Reshaping a minibinder against an archaeal OsmC family protein

The target is an OsmC family protein from Candidatus Bathyarchaeota archaeon.

Target sequence: MKKTGPASYHAETPSGTVTFGGGSPSPMDTVAASLGACLAISISKTLGVMRQKLDDIEIRLSFERKEEEPKIFEYFNIHLILRGEALSPAKVEKALHMSEESICPVSVILGLSGAQMRTTFAIENKTVS

Starting minibinder: PSVEEFLAELREEVEAEDDEDEILETVVMYLIDAAFQLRNGKVSEEFYEEVLKEAEKLLEEKGAPELMEEAEKEAEKFVEEMKSQ

Here is the predicted structure of the unmutated complex.
């Protein structure tokens, strides 16, 4: 059996080209990654308004699809690791809530589709000195 | 979300703050929250106008009415920046 190579698809967007197939992430993986990126941006910007000094944000994301065709997203597990100086858990919770519910349009779209989000976070503050 | 609950939370959080920077931050966050809820169709324009009115009233009660213009500008800036995302 001979393999002629994987099919590759290119999407042109206003900000650049995105490639699919041929070892690249699946469309559903790409939607999930977009959720992670959108949340990271939204939370980071919101924390800036709250004068929180965020140095880094890491997002670990997994998902489950419905068993019923067409198997859209049912559930997202989202764990955020926030690294900074003197980050307030209460302010992080508020930024996360506002981002997930209202500010992040990818989160809003996926919520409207019926997907549930289980979001947790950990803060890794460093000593200011 | 009911306007009464939203305004009650805004009042409680502003009343708990004595530092002008924290008061400004709190008001800005509530204006942002209301603005996004409005744009997402979760609340009415009347809801949003009531939030603006209450924020202005609260800032006057705290002796810092000049912060209202700053709060609106910061909230508008945030909303505009997020459109480019």

All structures and binding effects described here are computed, and none has been measured.

The first round makes the replacement F78W in the binder's fourth helix, and the calculation strongly disfavors it. Phe78 rests against the target's Lys45, Thr46, Val49 and Ile103, while tryptophan reaches only Lys45 and Val49. The binder's Met82 also loses touch with target Ser42. The larger ring probably cannot settle where phenylalanine does, and the starting design remains the current lead.

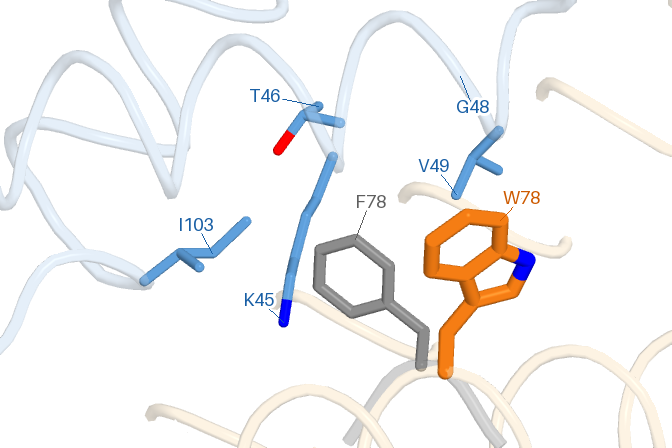
F78W near target Lys45, Thr46, Val49 and Ile103, with the old side chain in gray, the new one in orange and target residues in blue. Dashes in these pictures mark polar contacts in a single prediction; the text follows the consensus of the predictions, so the two can differ.

Round two tries E25K in the second helix, which is expected to give a weaker binder. Glu25 lies against target Met50 and forms a salt bridge with target Lys91. Lysine keeps the Met50 contact but gives up the bridge and brings its positive charge close to target Arg51. This basic patch seems to prefer an acidic partner.

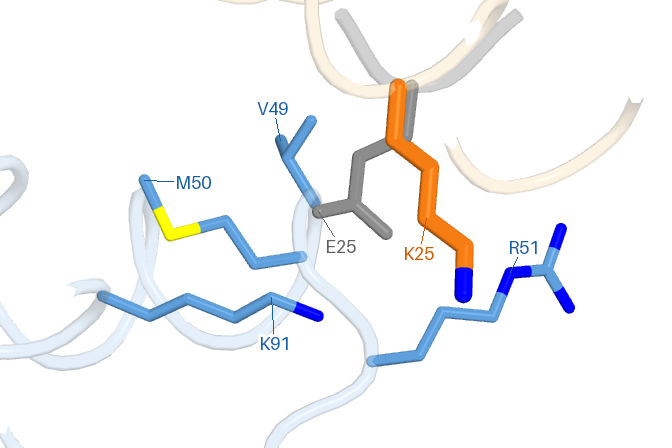
E25K beside target Met50, Arg51 and Lys91.

In round three, F78H is strongly disfavored. Like tryptophan, histidine holds on to target Lys45 and Val49 while losing Thr46 and Ile103. Since a larger ring and a smaller, more polar one both fare badly, the site appears to need phenylalanine's particular shape and nonpolar surface.

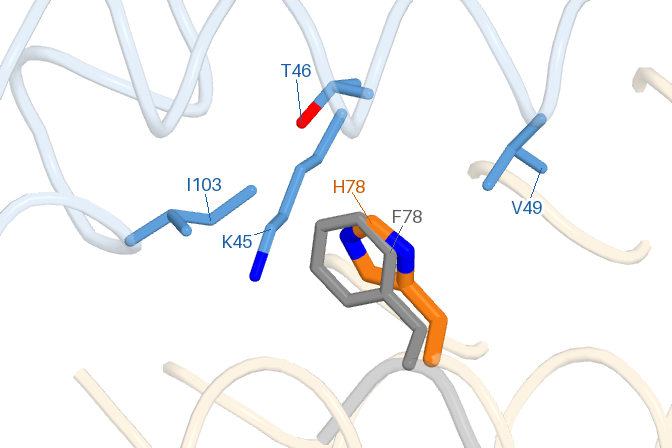
F78H among target Lys45, Thr46, Val49 and Ile103.

Round four puts K42H in the loop after the second helix, and the prediction is essentially unchanged. Lysine and histidine each only graze target Glu101, so there is little interaction to gain or lose. The replacement is not kept.

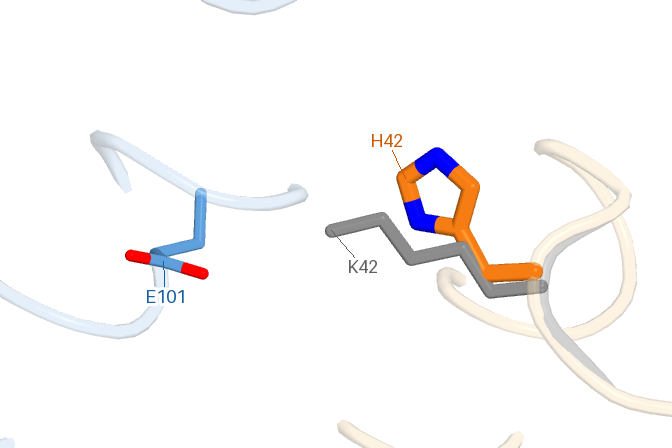
K42H next to target Glu101.

With I32V in the second helix, round five yields what is expected to be a weaker binder. Ile32 spans the target's Val49 and Met98, whereas valine, one carbon smaller, reaches only Met98. A salt bridge appears between binder Asp21 and target Arg51, but it apparently does not make up for the lost hydrophobic contact.

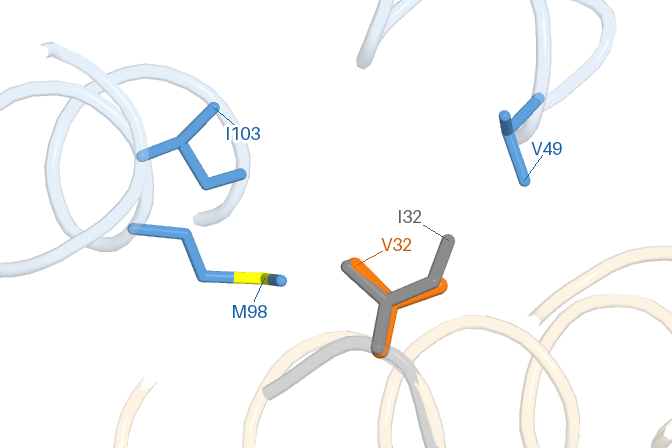
I32V with target Val49, Met98 and Ile103.

Round six combines E25R+I32E+D33G along the second helix, and the calculation strongly disfavors the set. The binder can no longer be placed reliably on the target, so its new contacts are unknown. Plausibly, it suffers from reversing the charge that faced target Lys91, putting an acid against hydrophobic Val49 and Met98, and loosening the helix with glycine, but these effects cannot be separated.

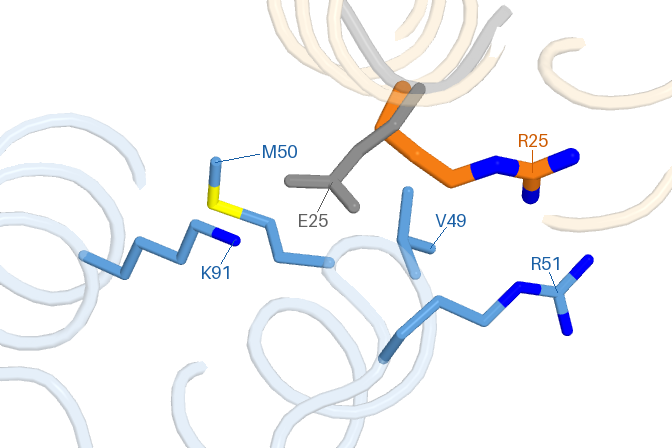
E25R and target Val49, Met50, Arg51 and Lys91.

Round seven makes F36L, also in the second helix, and the result is expected to be a much weaker binder. Leucine touches the same target residues as phenylalanine, Ser102 and Ile103, and binder Asp33 even gains a hydrogen bond to Ser102. In the fourth helix, however, Phe78 loses target Thr46 and Met82 loses target Ser42. The ring may help seat both helices, though these contact changes only partly explain so large a drop.

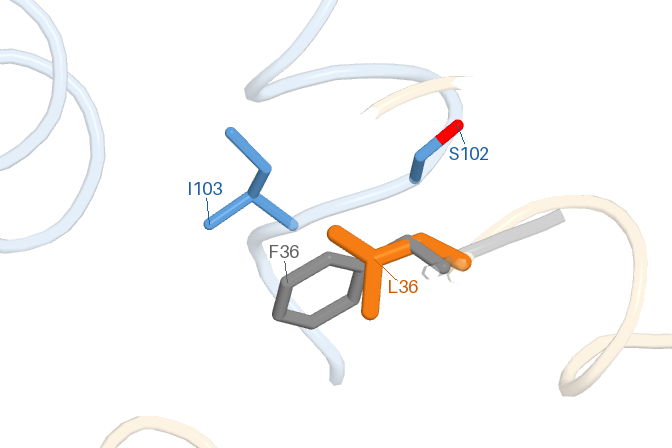
F36L facing target Ser102 and Ile103.

In round eight, E22D near the start of the second helix is favored by the calculation. Glu22 forms a salt bridge with target Lys91, and the shorter aspartate pairs with target Arg51 instead. Binder Glu25 already serves Lys91, so the switch may spread the negative charges more usefully across the basic patch. This design becomes the current lead, and Asp22 is carried forward.

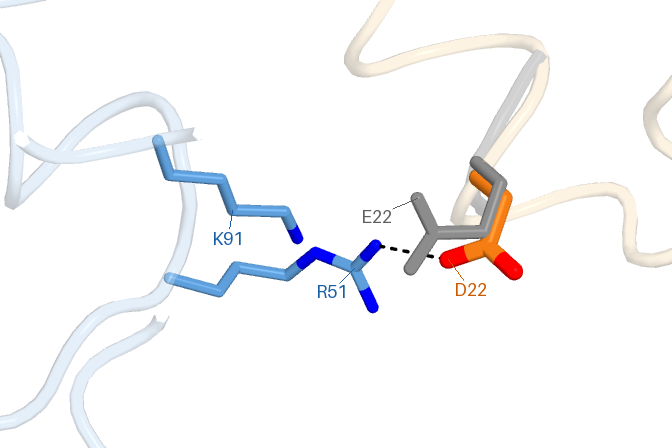
E22D with target Arg51 and Lys91.

Round nine tries E81L in the fourth helix, with about the same predicted binding as the current lead. Glu81 hardly meets target Lys45, while leucine lies against it. The added contact brings no clear benefit, and Glu81 stays.

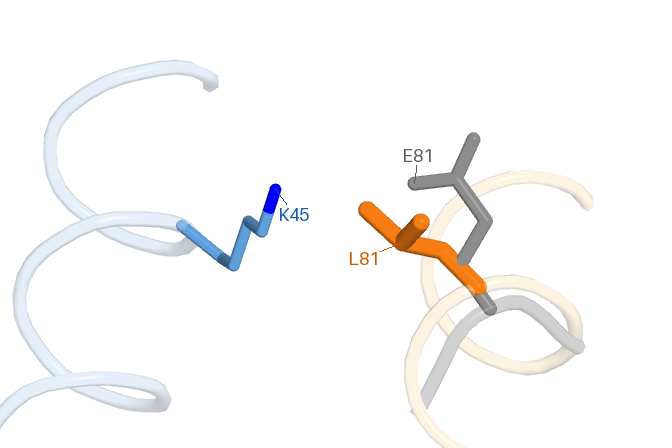
E81L beside target Lys45.

Round ten brings M29F+D33E+F78H, which is strongly disfavored. Met29, in the middle of the second helix, fits among target Thr46, Val49, Met50 and Met98. Phenylalanine keeps both methionines but trades Thr46 and Val49 for Lys94. Glu33 preserves the contact with target Met98, while His78 loses target Ile103. F78H was very costly alone, so the result says little about the other two replacements.

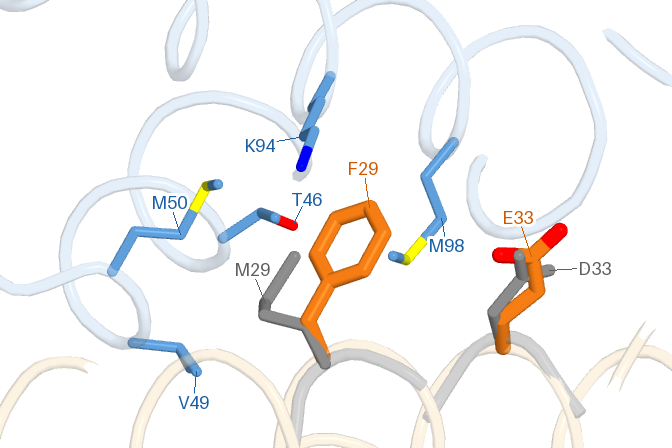
M29F+D33E near target Thr46, Val49, Met50, Lys94 and Met98.

E25M+Y30E+M82D, in round eleven, is expected to make a much weaker binder. Two new salt bridges form, from Glu30 in the second helix to target Lys94 and from Asp82 to target Lys45. But Met25 cannot keep glutamate's bridges to target Arg51 and Lys91, and Asp82 gives up methionine's packing against target Ser42, Lys45 and Ile103. The binder also loses Asp22's bridge and Gln85's contact with target Ile41. The new charge pairs seem a poor exchange for all this.

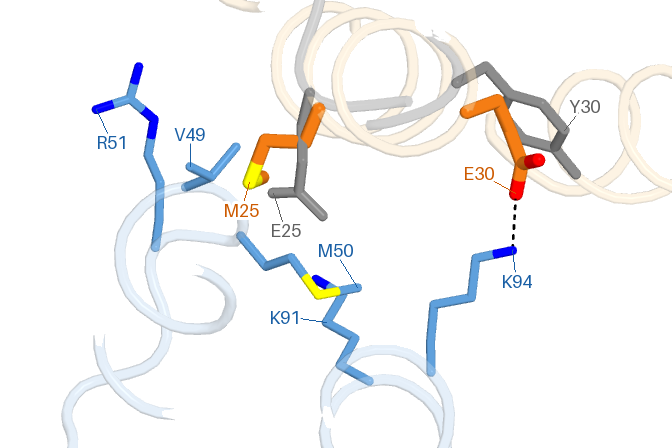
E25M+Y30E near target Met50, Arg51, Lys91 and Lys94.

Round twelve tests F36V+E81M+M82Q, and the calculation disfavors it heavily. No dependable bound arrangement emerges. In the current lead, Phe36 and Met82 both touch target Ile103, so shrinking one while making the other polar may undo that hydrophobic cluster.

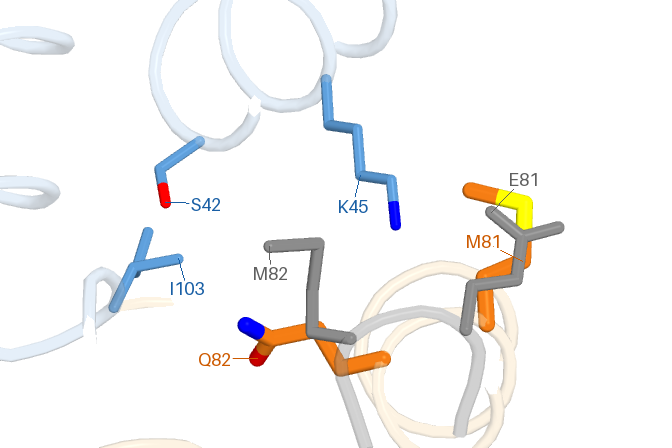
M82Q+E81M with target Ser42, Lys45 and Ile103.

Round thirteen changes the same positions with F36A+E81L+M82V, and a much weaker binder is expected. Ala36 keeps target Ser102 but falls short of Ile103, and Val82 keeps target Ile103 but loses Ser42 and Lys45. Leu81 meets Lys45, as it did to little effect alone, and binder Tyr30 picks up target Lys94. The shortened side chains at 36 and 82 are the likelier cause.

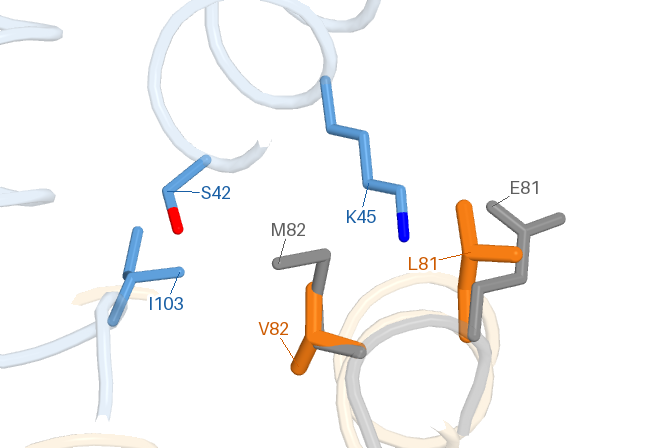
M82V+E81L with target Ser42, Lys45 and Ile103.

In round fourteen, D33E+Q37H+R39H in the second helix leaves the prediction about level. Glu33 stays against target Met98 and adds a salt bridge to target Lys94. His37 only brushes target Ser102, as glutamine did, and His39 drops arginine's faint contact with Ser102 and Ile103. Positions 37 and 39 look peripheral, and the current lead stands.

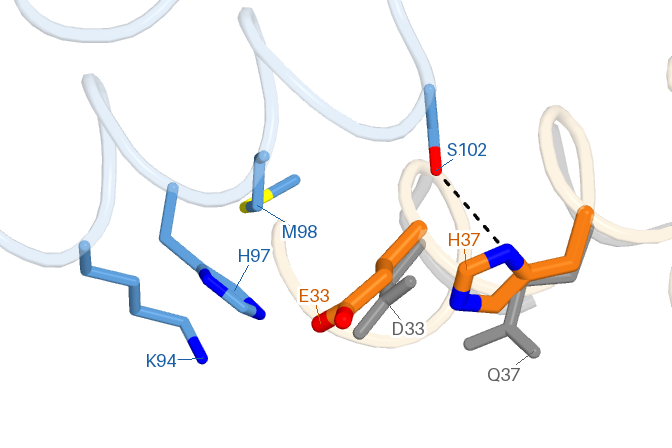
D33E+Q37H along target Lys94, His97, Met98 and Ser102.

Round fifteen makes E25Q+M29Y+N40S, all in the second helix, and is strongly disfavored. Neutral Gln25 touches target Met50 and Arg51 without forming salt bridges, and binder Asp22 loses its bridge too. Tyr29 hydrogen bonds to the backbone of target Lys94 but, like phenylalanine before it, leaves Thr46 and Val49. Ser40 lacks asparagine's hydrogen bond to the backbone of target Ser102. Any of these losses could contribute.

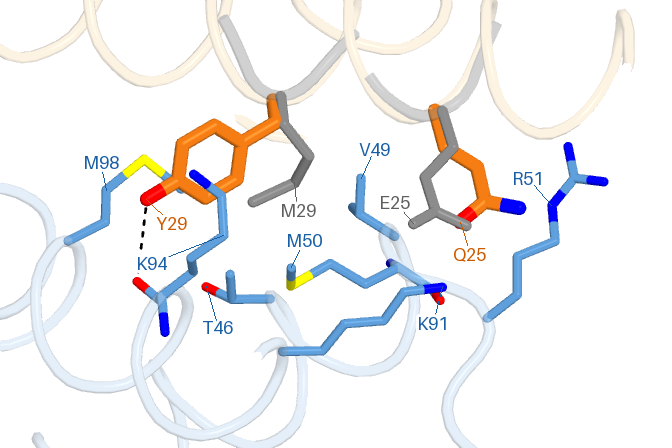
M29Y+E25Q among target Thr46, Val49, Met50, Arg51, Lys91, Lys94 and Met98.

Round sixteen makes E12R+K42R+Q85L, and the calculation favors it. Position 12, in the first helix, has no lasting target contact before or after. In the loop, Arg42 hydrogen bonds to target Ser102 and the backbone of Glu101, a job suited to arginine's reach and multiple donors. At the binder's C-terminus, Leu85 gives up glutamine's hydrogen bonds to target Ser42 and the Cys38 backbone, but keeps Ile41 and adds nonpolar contact with Pro105. Arg42 and Leu85 are the likely contributors, though neither is tested alone. All three replacements join Asp22 in the new current lead.

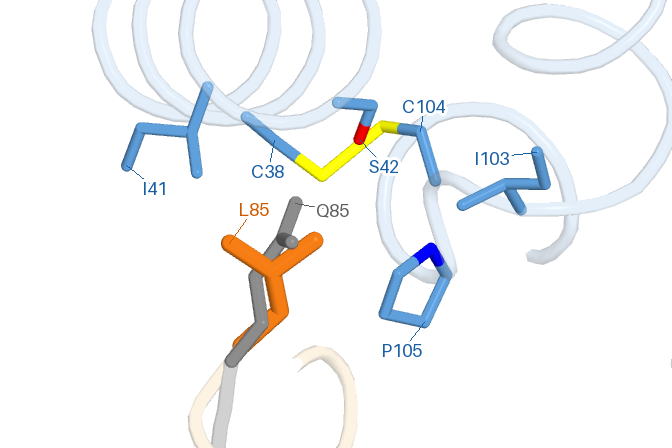
Q85L near target Cys38, Ile41, Ser42 and Pro105.

Round seventeen tries D21A+M29L+F36S in the second helix, which is expected to give a weaker binder. Ala21 loses a backbone hydrogen bond to target Arg51, and Leu29 loses target Thr46. Ser36 still touches target Ser102 and Ile103, and the surrounding contacts rearrange: binder Ile32 shifts from target Met98 to Ile103, binder Asp33 replaces Arg42 in bonding to Ser102, and binder Glu81 pairs with target Lys45. This may partly compensate for the missing ring, since the setback is milder than with F36L, although the parent designs differ. The set is dropped.

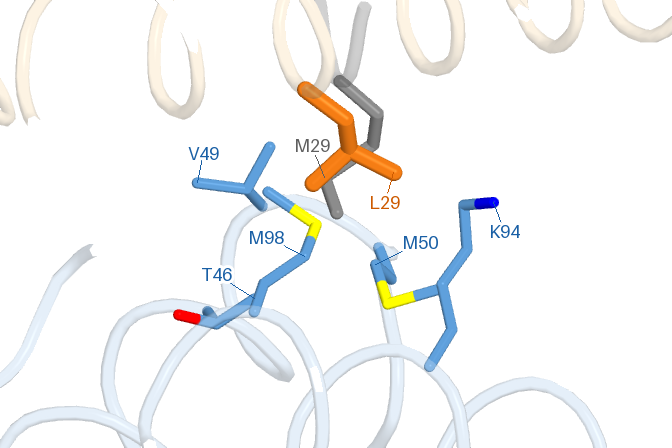
M29L among target Thr46, Val49, Met50 and Met98.

Round eighteen tests D33E alone, and predicted binding stays about the same. Glutamate makes less contact with target Met98 than aspartate does, while binder Gln37 gains a hydrogen bond to target Ser102. Either acid seems acceptable here, and Asp33 is retained.

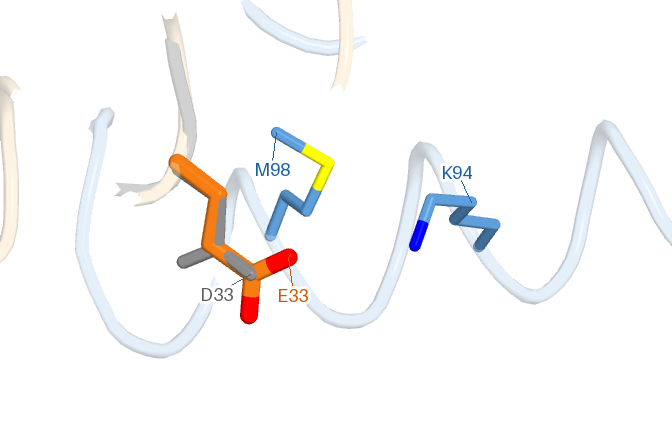
D33E beside target Lys94 and Met98.

The best design is the one from round sixteen, carrying E12R+E22D+K42R+Q85L. It is expected to be a much stronger binder than the starting design, and its interface is modelled with confidence.

Final sequence: PSVEEFLAELRREVEAEDDEDDILETVVMYLIDAAFQLRNGRVSEEFYEEVLKEAEKLLEEKGAPELMEEAEKEAEKFVEEMKSL

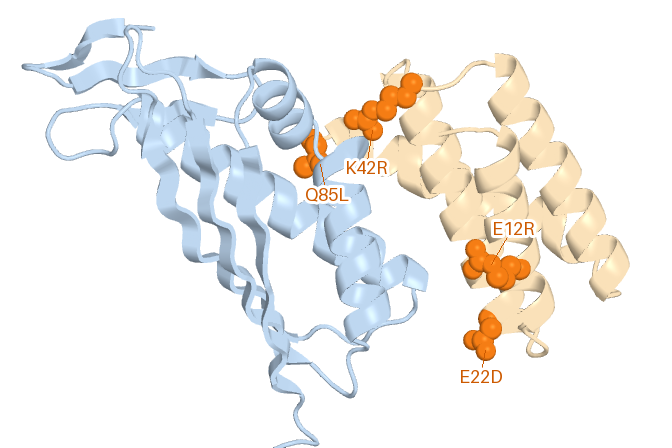
The final complex, with the target in pale blue, the binder in pale orange and the side chains that differ from the start as orange spheres.

Against this target, the predictions favor a closely fitted hydrophobic core built from the binder's second and fourth helices. Flexible Met29 and branched Ile32 together cover target Thr46, Val49, Met50 and Met98, while Phe36, Phe78 and Met82 gather around target Ile103. Single replacements support phenylalanine at 36 and 78 and isoleucine at 32. The case for methionine at 29 and 82 is less direct, because those positions change only in combination with others.

Around that core, the predictions favor acids facing target Arg51 and Lys91, with aspartate at binder position 22 and glutamate at 25. The best design also offers hydrogen bond donors, Asn40 and Arg42, to target Glu101 and Ser102, and a nonpolar Leu85 to target Ile41 and Pro105. Binder position 33 accepts either acid, and 37, 39 and 81 show some tolerance. The changes to avoid are a positive charge at 25, tryptophan or histidine at 78, and smaller or charged side chains in the core, whose predicted cost is not repaid by extra salt bridges elsewhere.